Our target is gluconokinase, with this sequence: MTPKTPRIVVMGVSGCGKSLTGARLAQELGVPFFDADDYHSRANVEKMAAGIPLTDEDRLGWLDDLAELIRREEGGLVLACSALKRVYRKRLQGGSPETRFVYLKGDFETIWARHSSRTDHYFNGHAMLESQFHLLEEPGPGENAVAVDVSGTPEQVIRHCLVGLGYDRPL

We start from this 70-residue minibinder: QPFYIKEDELSPEEKAAVEEFIRLFNEYQRTGDAGELQRQFQELLAQFEGDPEFQEKLRKLMMSYMREFS

Here is the predicted structure of the unmutated complex.
Amino acid sequence: MTPKTPRIVVMGVSGCGKSLTGARLAQELGVPFFDADDYHSRANVEKMAAGIPLTDEDRLGWLDDLAELIRREEGGLVLACSALKRVYRKRLQGGSPETRFVYLKGDFETIWARHSSRTDHYFNGHAMLESQFHLLEEPGPGENAVAVDVSGTPEQVIRHCLVGLGYDRPL
Amino acid sequence: QPFYIKEDELSPEEKAAVEEFIRLFNEYQRTGDAGELQRQFQELLAQFEGDPEFQEKLRKLMMSYMREFS
Repeated sequence: MTPKTPRIVVMGVSGCGKSLTGARLAQELGVPFFDADDYHSRANVEKMAAGIPLTDEDRLGWLDDLAELIRREEGGLVLACSALKRVYRKRLQGGSPETRFVYLKGDFETIWARHSSRTDHYFNGHAMLESQFHLLEEPGPGENAVAVDVSGTPEQVIRHCLVGLGYDRPL
Repeated sequence: QPFYIKEDELSPEEKAAVEEFIRLFNEYQRTGDAGELQRQFQELLAQFEGDPEFQEKLRKLMMSYMREFS
């Protein structure tokens, strides 16, 4: 049996644990971990710092840069990226069609309870998460994705990721 | 981490401005019209020309939203 080269995108709404889960998953698989937010071009970073919104072209260019990152990592990788829309996920797969998504799934209440903004009366936190749930297009049955419930310990979530991806690990 | 603003750090006028930003950003997400968002955001900033500290909070909010929805 030939092991699959791990080309994995950990996706989900803000606060679902993409970076923590992604970094731990990468460690378990022996591959590098990348965070999509670190890969905006200098031009995109400068626009955002100046309060200038990104255009569709800017966003698609950024997704194409991430797809190239996925392609060029010969030994595989784990990438944390919100990837909320099906069109974004298809764009990311442009680097490698075997790219798999781990969707960290939780209902609004579960994700909100983990968000620090709920406990500190942050004015804009609820609205941001609400907007992300409205934009979220959950991966469909025809997509190369596994849904993993965010409930439980980080160790349980990692185990569920490994099982859903087909990596048999003893407990 | 998203940029968050505590409710007690905002005057009623500042709360209204943050709510307007959220409305503008949600419309941008629906339409894809970055030019309209930029134009309206500049109008929003102009309402606070005497308050560069709050203008900077609004810019940080835009940056955070752009990152979190990327």

All the structures and binding effects here are computed, and confirming them would take experiments.

We begin with K15R. The binder's K15, in helix 1, rests against the target's F123. With K15R in place, the target is predicted to be engaged about as well as before. Arginine keeps that contact, so either long, positive side chain seems to serve. The starting sequence remains our working design.

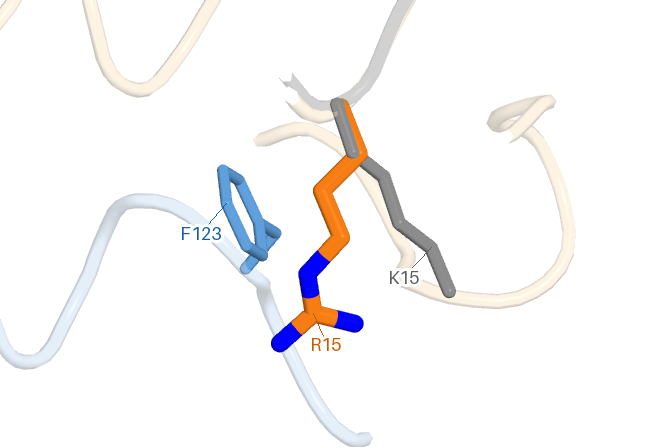
K15R beside target F123, with the old side chain in gray, the new one in orange and the target in blue. These views use one predicted model apiece and draw its polar contacts as dashes; the text follows the consensus of the predictions, so the two can differ.

The next round combines K6R, M62F and Y65F. K6, in the binder's opening loop, touches target Y122. In helix 3, M62 meets target G51 and P53, and Y65 meets target M128. Where these substitutions are made, predicted affinity climbs. R6 and F65 keep the same partners, while F62 also reaches target M48 and I52. Its ring may cover that surface more fully, but we cannot credit any one substitution. All three enter the working design.

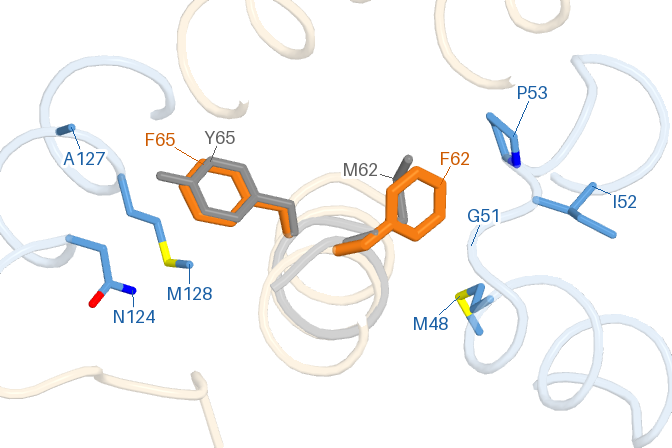
M62F and Y65F, with target M48, G51, I52, P53 and M128.

Now take F65W, where the phenylalanine lies against target M128. Modelled engagement of the target intensifies. Tryptophan touches target A127 as well as M128, and binder R67 gains a hydrogen bond to the backbone of target D37. The larger ring probably buries more of this nonpolar patch. We carry W65 forward.

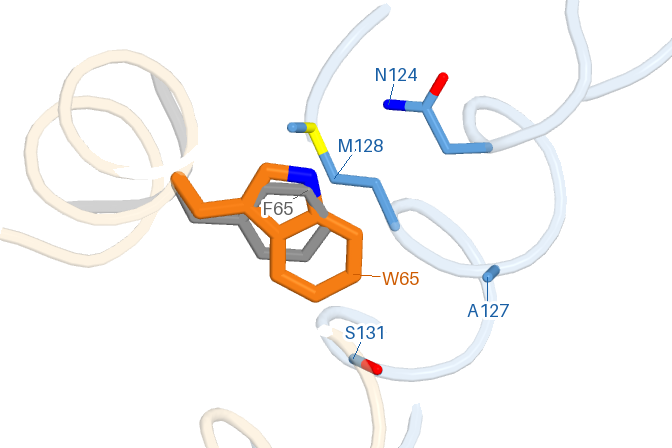
F65W among target N124, A127, M128 and S131.

W65D replaces that ring on target A127 and M128 with aspartate. We can label this one affinity-reducing, by prediction. D65 only grazes target N124 and M128, and the binder's R67 loses its hydrogen bond. A short, charged group is presumably poor cover for a nonpolar surface, so W65 stays.

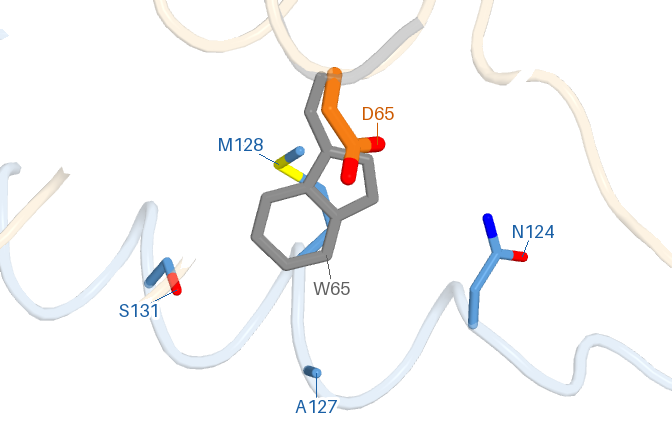
W65D among target N124, A127, M128 and S131.

Next come N26D, W65F and E68S. N26, in helix 1, hydrogen-bonds to target S131, and W65 covers target A127 and M128. E68, in helix 3, touches target M128, sits near target D37 and bonds through its backbone to target Q132. What we get is a looser predicted binder than the working design. D26 has no steady partner, F65 loses target A127, and S68 makes only glancing contact. Any of these losses could matter, and we keep none of the substitutions.

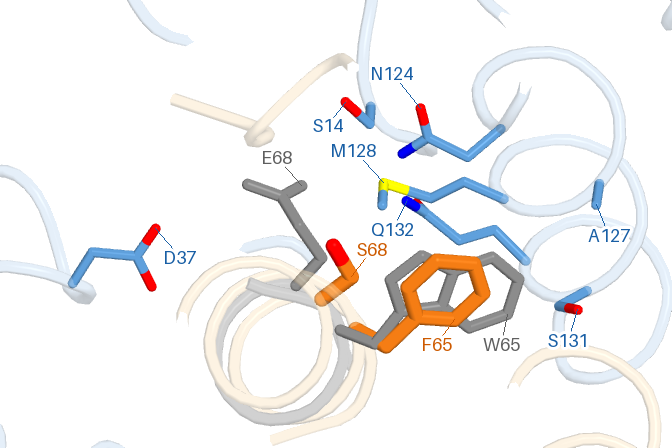
E68S and W65F, with target S14, D37, A127, M128 and Q132.

Consider Q38E, W65Y and M66Q together. Q38, in helix 2, leans on target I52 and P53, W65 on target A127 and M128, and M66 on target M48, P53 and L54. With these in place, computed engagement is far worse. E38 keeps its contacts, Y65 loses target A127, and Q66 trades packing against target L54 for hydrogen bonds to the I52 and L54 backbone. Lost nonpolar contact is a plausible cause, though this round cannot divide the blame. We set the trio aside.

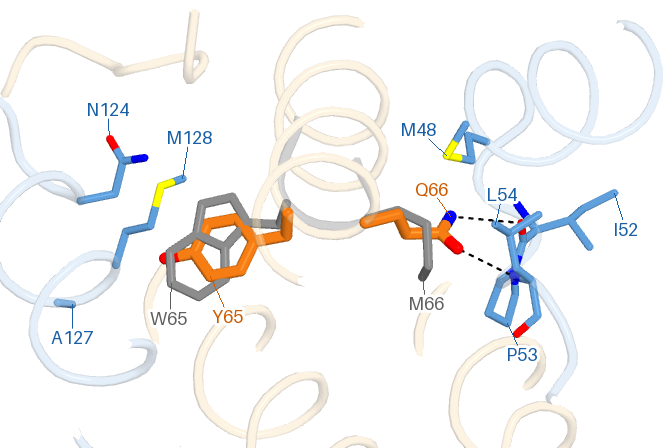
M66Q and W65Y, with target M48, I52, P53, L54, A127 and M128.

What about W65Y alone, again replacing the ring over target A127 and M128? Here predicted affinity slips. Tyrosine reaches only M128 of that pair, and binder M66 loses touch with target L54. Being aromatic is apparently not enough without tryptophan's breadth, so we keep W65.

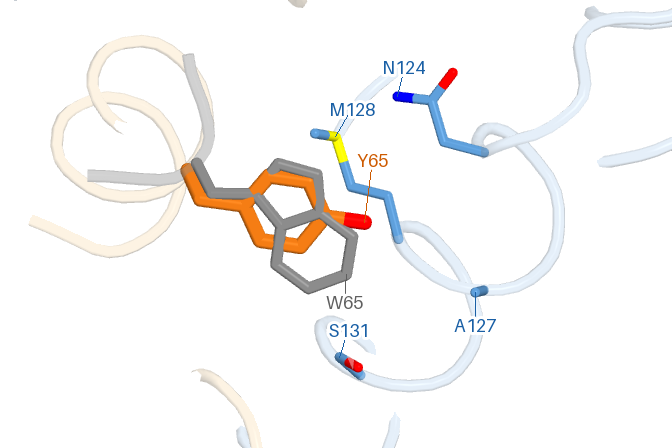
W65Y among target N124, A127, M128 and S131.

E68D shortens the glutamate that lies on target M128, near the negative charge of target D37. Predicted engagement wanes. Aspartate keeps the backbone bond to target Q132 but loses M128, and binder Y28, R67 and S70 lose hydrogen bonds. It seems to give up useful reach without escaping the repulsion. E68 stays.

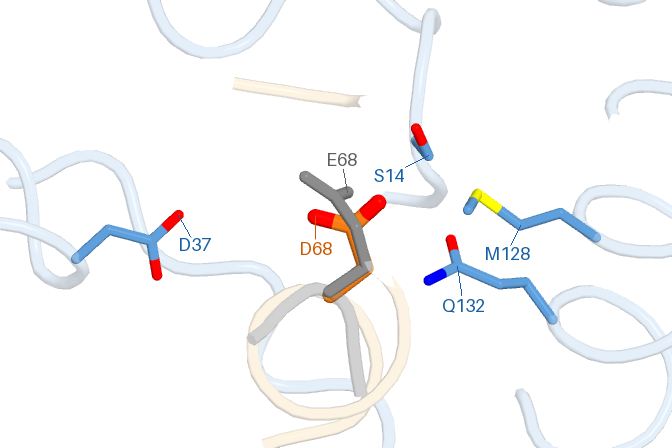
E68D with target S14, D37, M128 and Q132.

We turn to I5V, Q29K and M63N. I5, in the opening loop, pairs backbone to backbone with target F123. Q29, in helix 1, touches target L135, and M63, in helix 3, touches target M48 and A49. The resulting binder is expected to be about as tight as the working design. V5's backbone bonds to target N124 instead, while K29 and N63 keep the same neighbours. These positions may be tolerant, or the effects may cancel. The working design is unchanged.

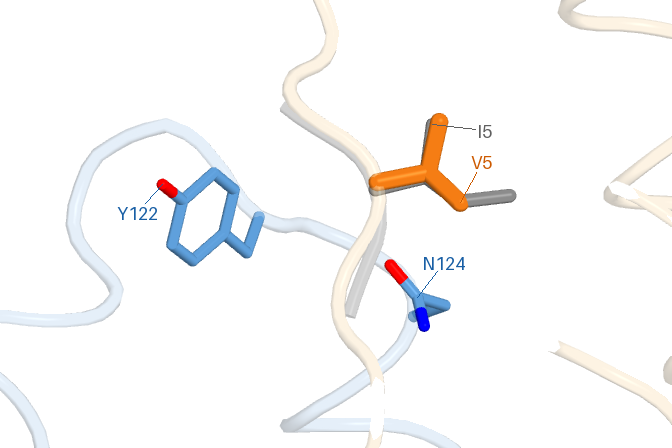
I5V beside target Y122 and N124.

V18A trims a helix 1 valine that sits against target F123. With alanine in place, the target is engaged less well in the prediction. A18 still touches that ring, so the contacts offer no clear explanation, though a lone methyl group may fill the space less snugly. We retain valine.

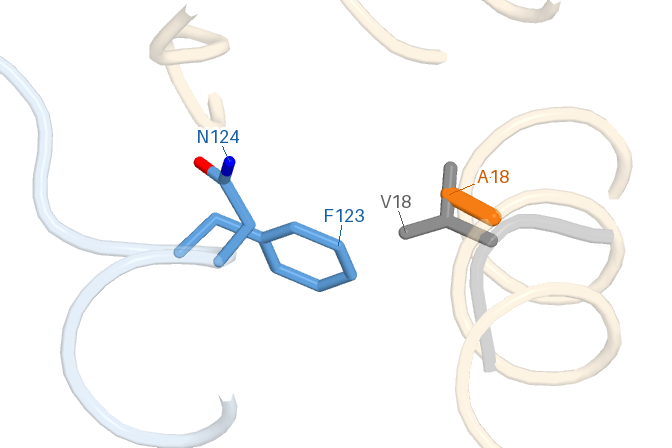
V18A beside target F123 and N124.

V18N puts an amide at that same spot against target F123. Where this substitution is made, computed affinity falls. N18 touches the ring, but binder L10 and K15 no longer do, and binder I5 loses its backbone bond there. Taken with alanine, this suggests that the position needs both bulk and nonpolar character. V18 stays.

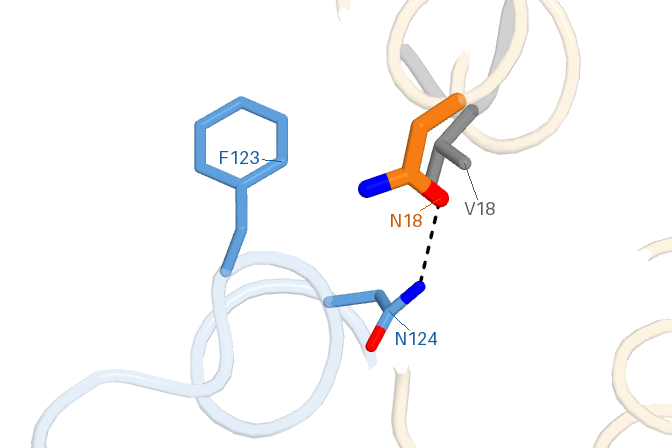
V18N beside target F123 and N124.

In helix 2, A34F enlarges an alanine that touches target P53. Predicted engagement drops sharply. F34 meets target L54 and R59 instead. New hydrogen bonds appear elsewhere, but binder Y28 loses its bond to target L54, and binder L37 and Q38 lose target P53 and I52, respectively. The ring probably forces the binder to sit differently, and we keep alanine.

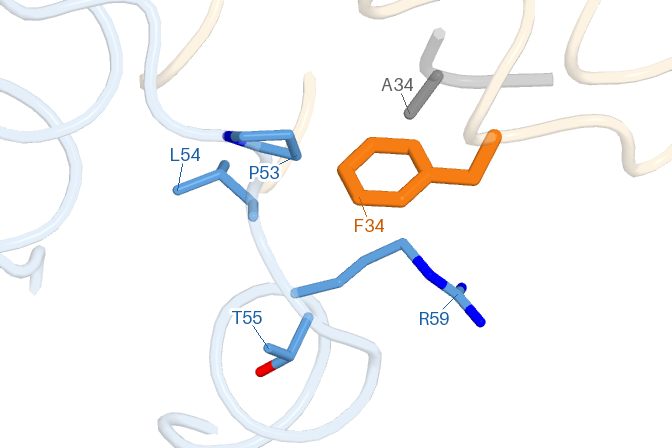
A34F with target P53, L54, T55 and R59.

Now M66D, at the methionine nestled against target M48, P53 and L54. The computed verdict is strongly affinity-reducing. Notice that D66 forms a salt bridge with target R59 and a hydrogen bond to the backbone of target L54. These probably cannot repay the lost L54 packing and the cost of stripping water from a charge. M66 stays.

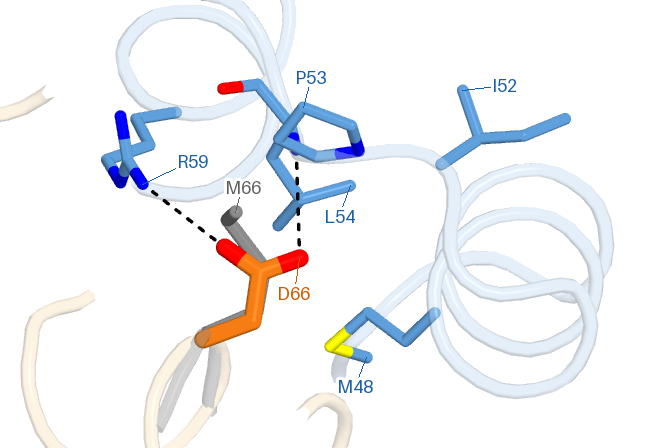
M66D with target M48, I52, P53, L54 and R59.

M66Q alone offers the same target residues, M48, P53 and L54, a neutral side chain of about methionine's length. The result is a looser predicted binder than the working design. Q66 bonds to the backbone of target I52 and L54 but no longer packs against L54. The site appears to prefer a nonpolar occupant, with an amide costing less than a negative charge. We keep methionine.

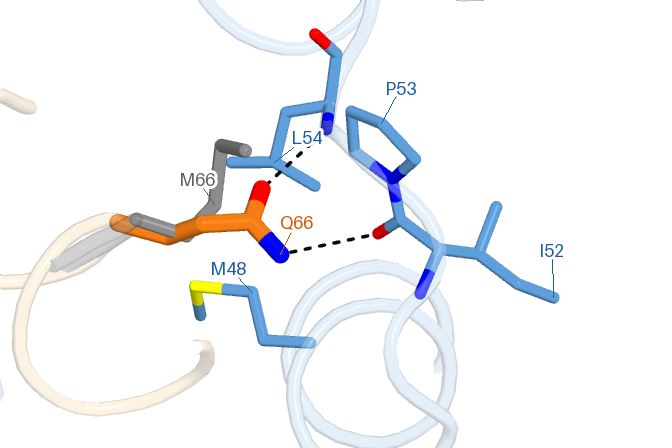
M66Q with target M48, I52, P53 and L54.

Back in helix 1, E19L replaces a glutamate lying against target F123. With leucine in place, the target is predicted to be engaged better. L19 has the same partner, and binder P2 picks up target H115. A hydrocarbon side chain likely suits the phenyl ring better than a carboxylate does. L19 joins the working design.

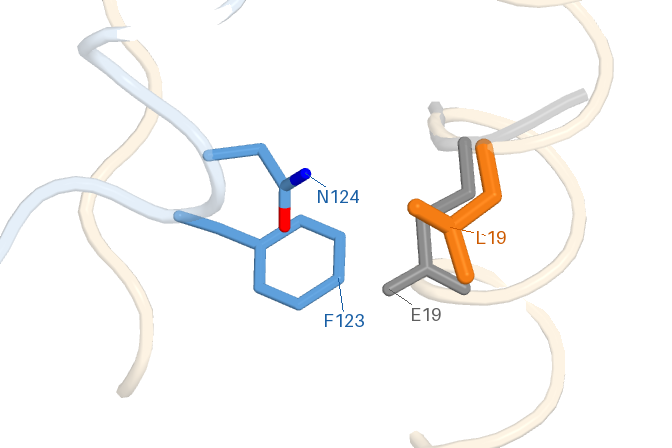
E19L beside target F123 and N124.

Take R6P, E7V and K15W together. R6 touches target Y122, E7 pairs with the backbone of target H121, and both E7 and K15 touch target F123. Modelled engagement by this variant weakens greatly. V7 and W15 keep their contacts, but P6 only brushes target H121 and Y122. Despite some gains nearby, binder I5 loses its backbone pairing with target F123, and binder L10 leaves that ring. Proline may distort the loop, or tryptophan may crowd it, but neither is tested alone. We discard all three.

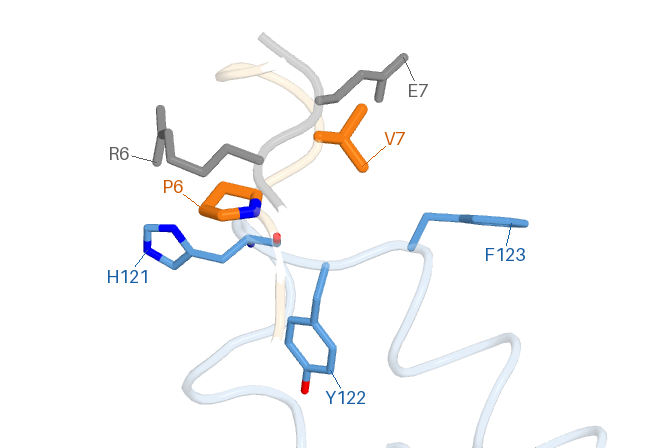
E7V and R6P with target H121, Y122 and F123.

That leaves our best design, which carries K6R, E19L, M62F and Y65W. It is predicted to bind far better than the start, through a confidently modelled interface.

Here is its sequence: QPFYIREDELSPEEKAAVLEFIRLFNEYQRTGDAGELQRQFQELLAQFEGDPEFQEKLRKLFMSWMREFS

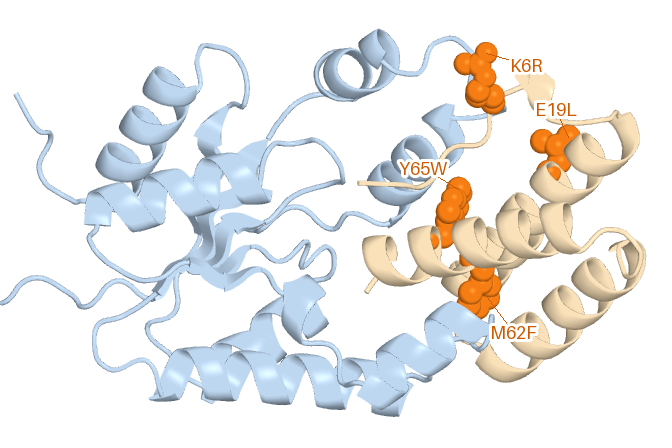
The whole final complex, with the target in pale blue, the binder in pale orange and the side chains that differ from the start as orange spheres.

So what does this target want? The predictions favor nonpolar cover over three patches. Around target F123, binder L10, K15, V18 and L19 surround the ring, with valine preferred at 18 and leucine at 19, while the backbone of binder I5 and E7 pairs with the target's loop. Over target A127 and M128, tryptophan is the best residue tried at binder position 65, with F69 alongside. Against the target stretch from M48 to L54, the predictions favor methionine at binder position 66 and a small residue at 34. Binder F62 fits there too, though its benefit is never isolated.

The favored design also keeps the hydrogen bonds of binder N26 and Y28 and the full reach of E68. The predictions argue against smaller side chains at binder positions 18, 65 and 68, a bulky ring at 34 and, less certainly, proline at 6. They also disfavor polar replacements at 18 and 66, even when, as at 66, these bring a new hydrogen bond or salt bridge.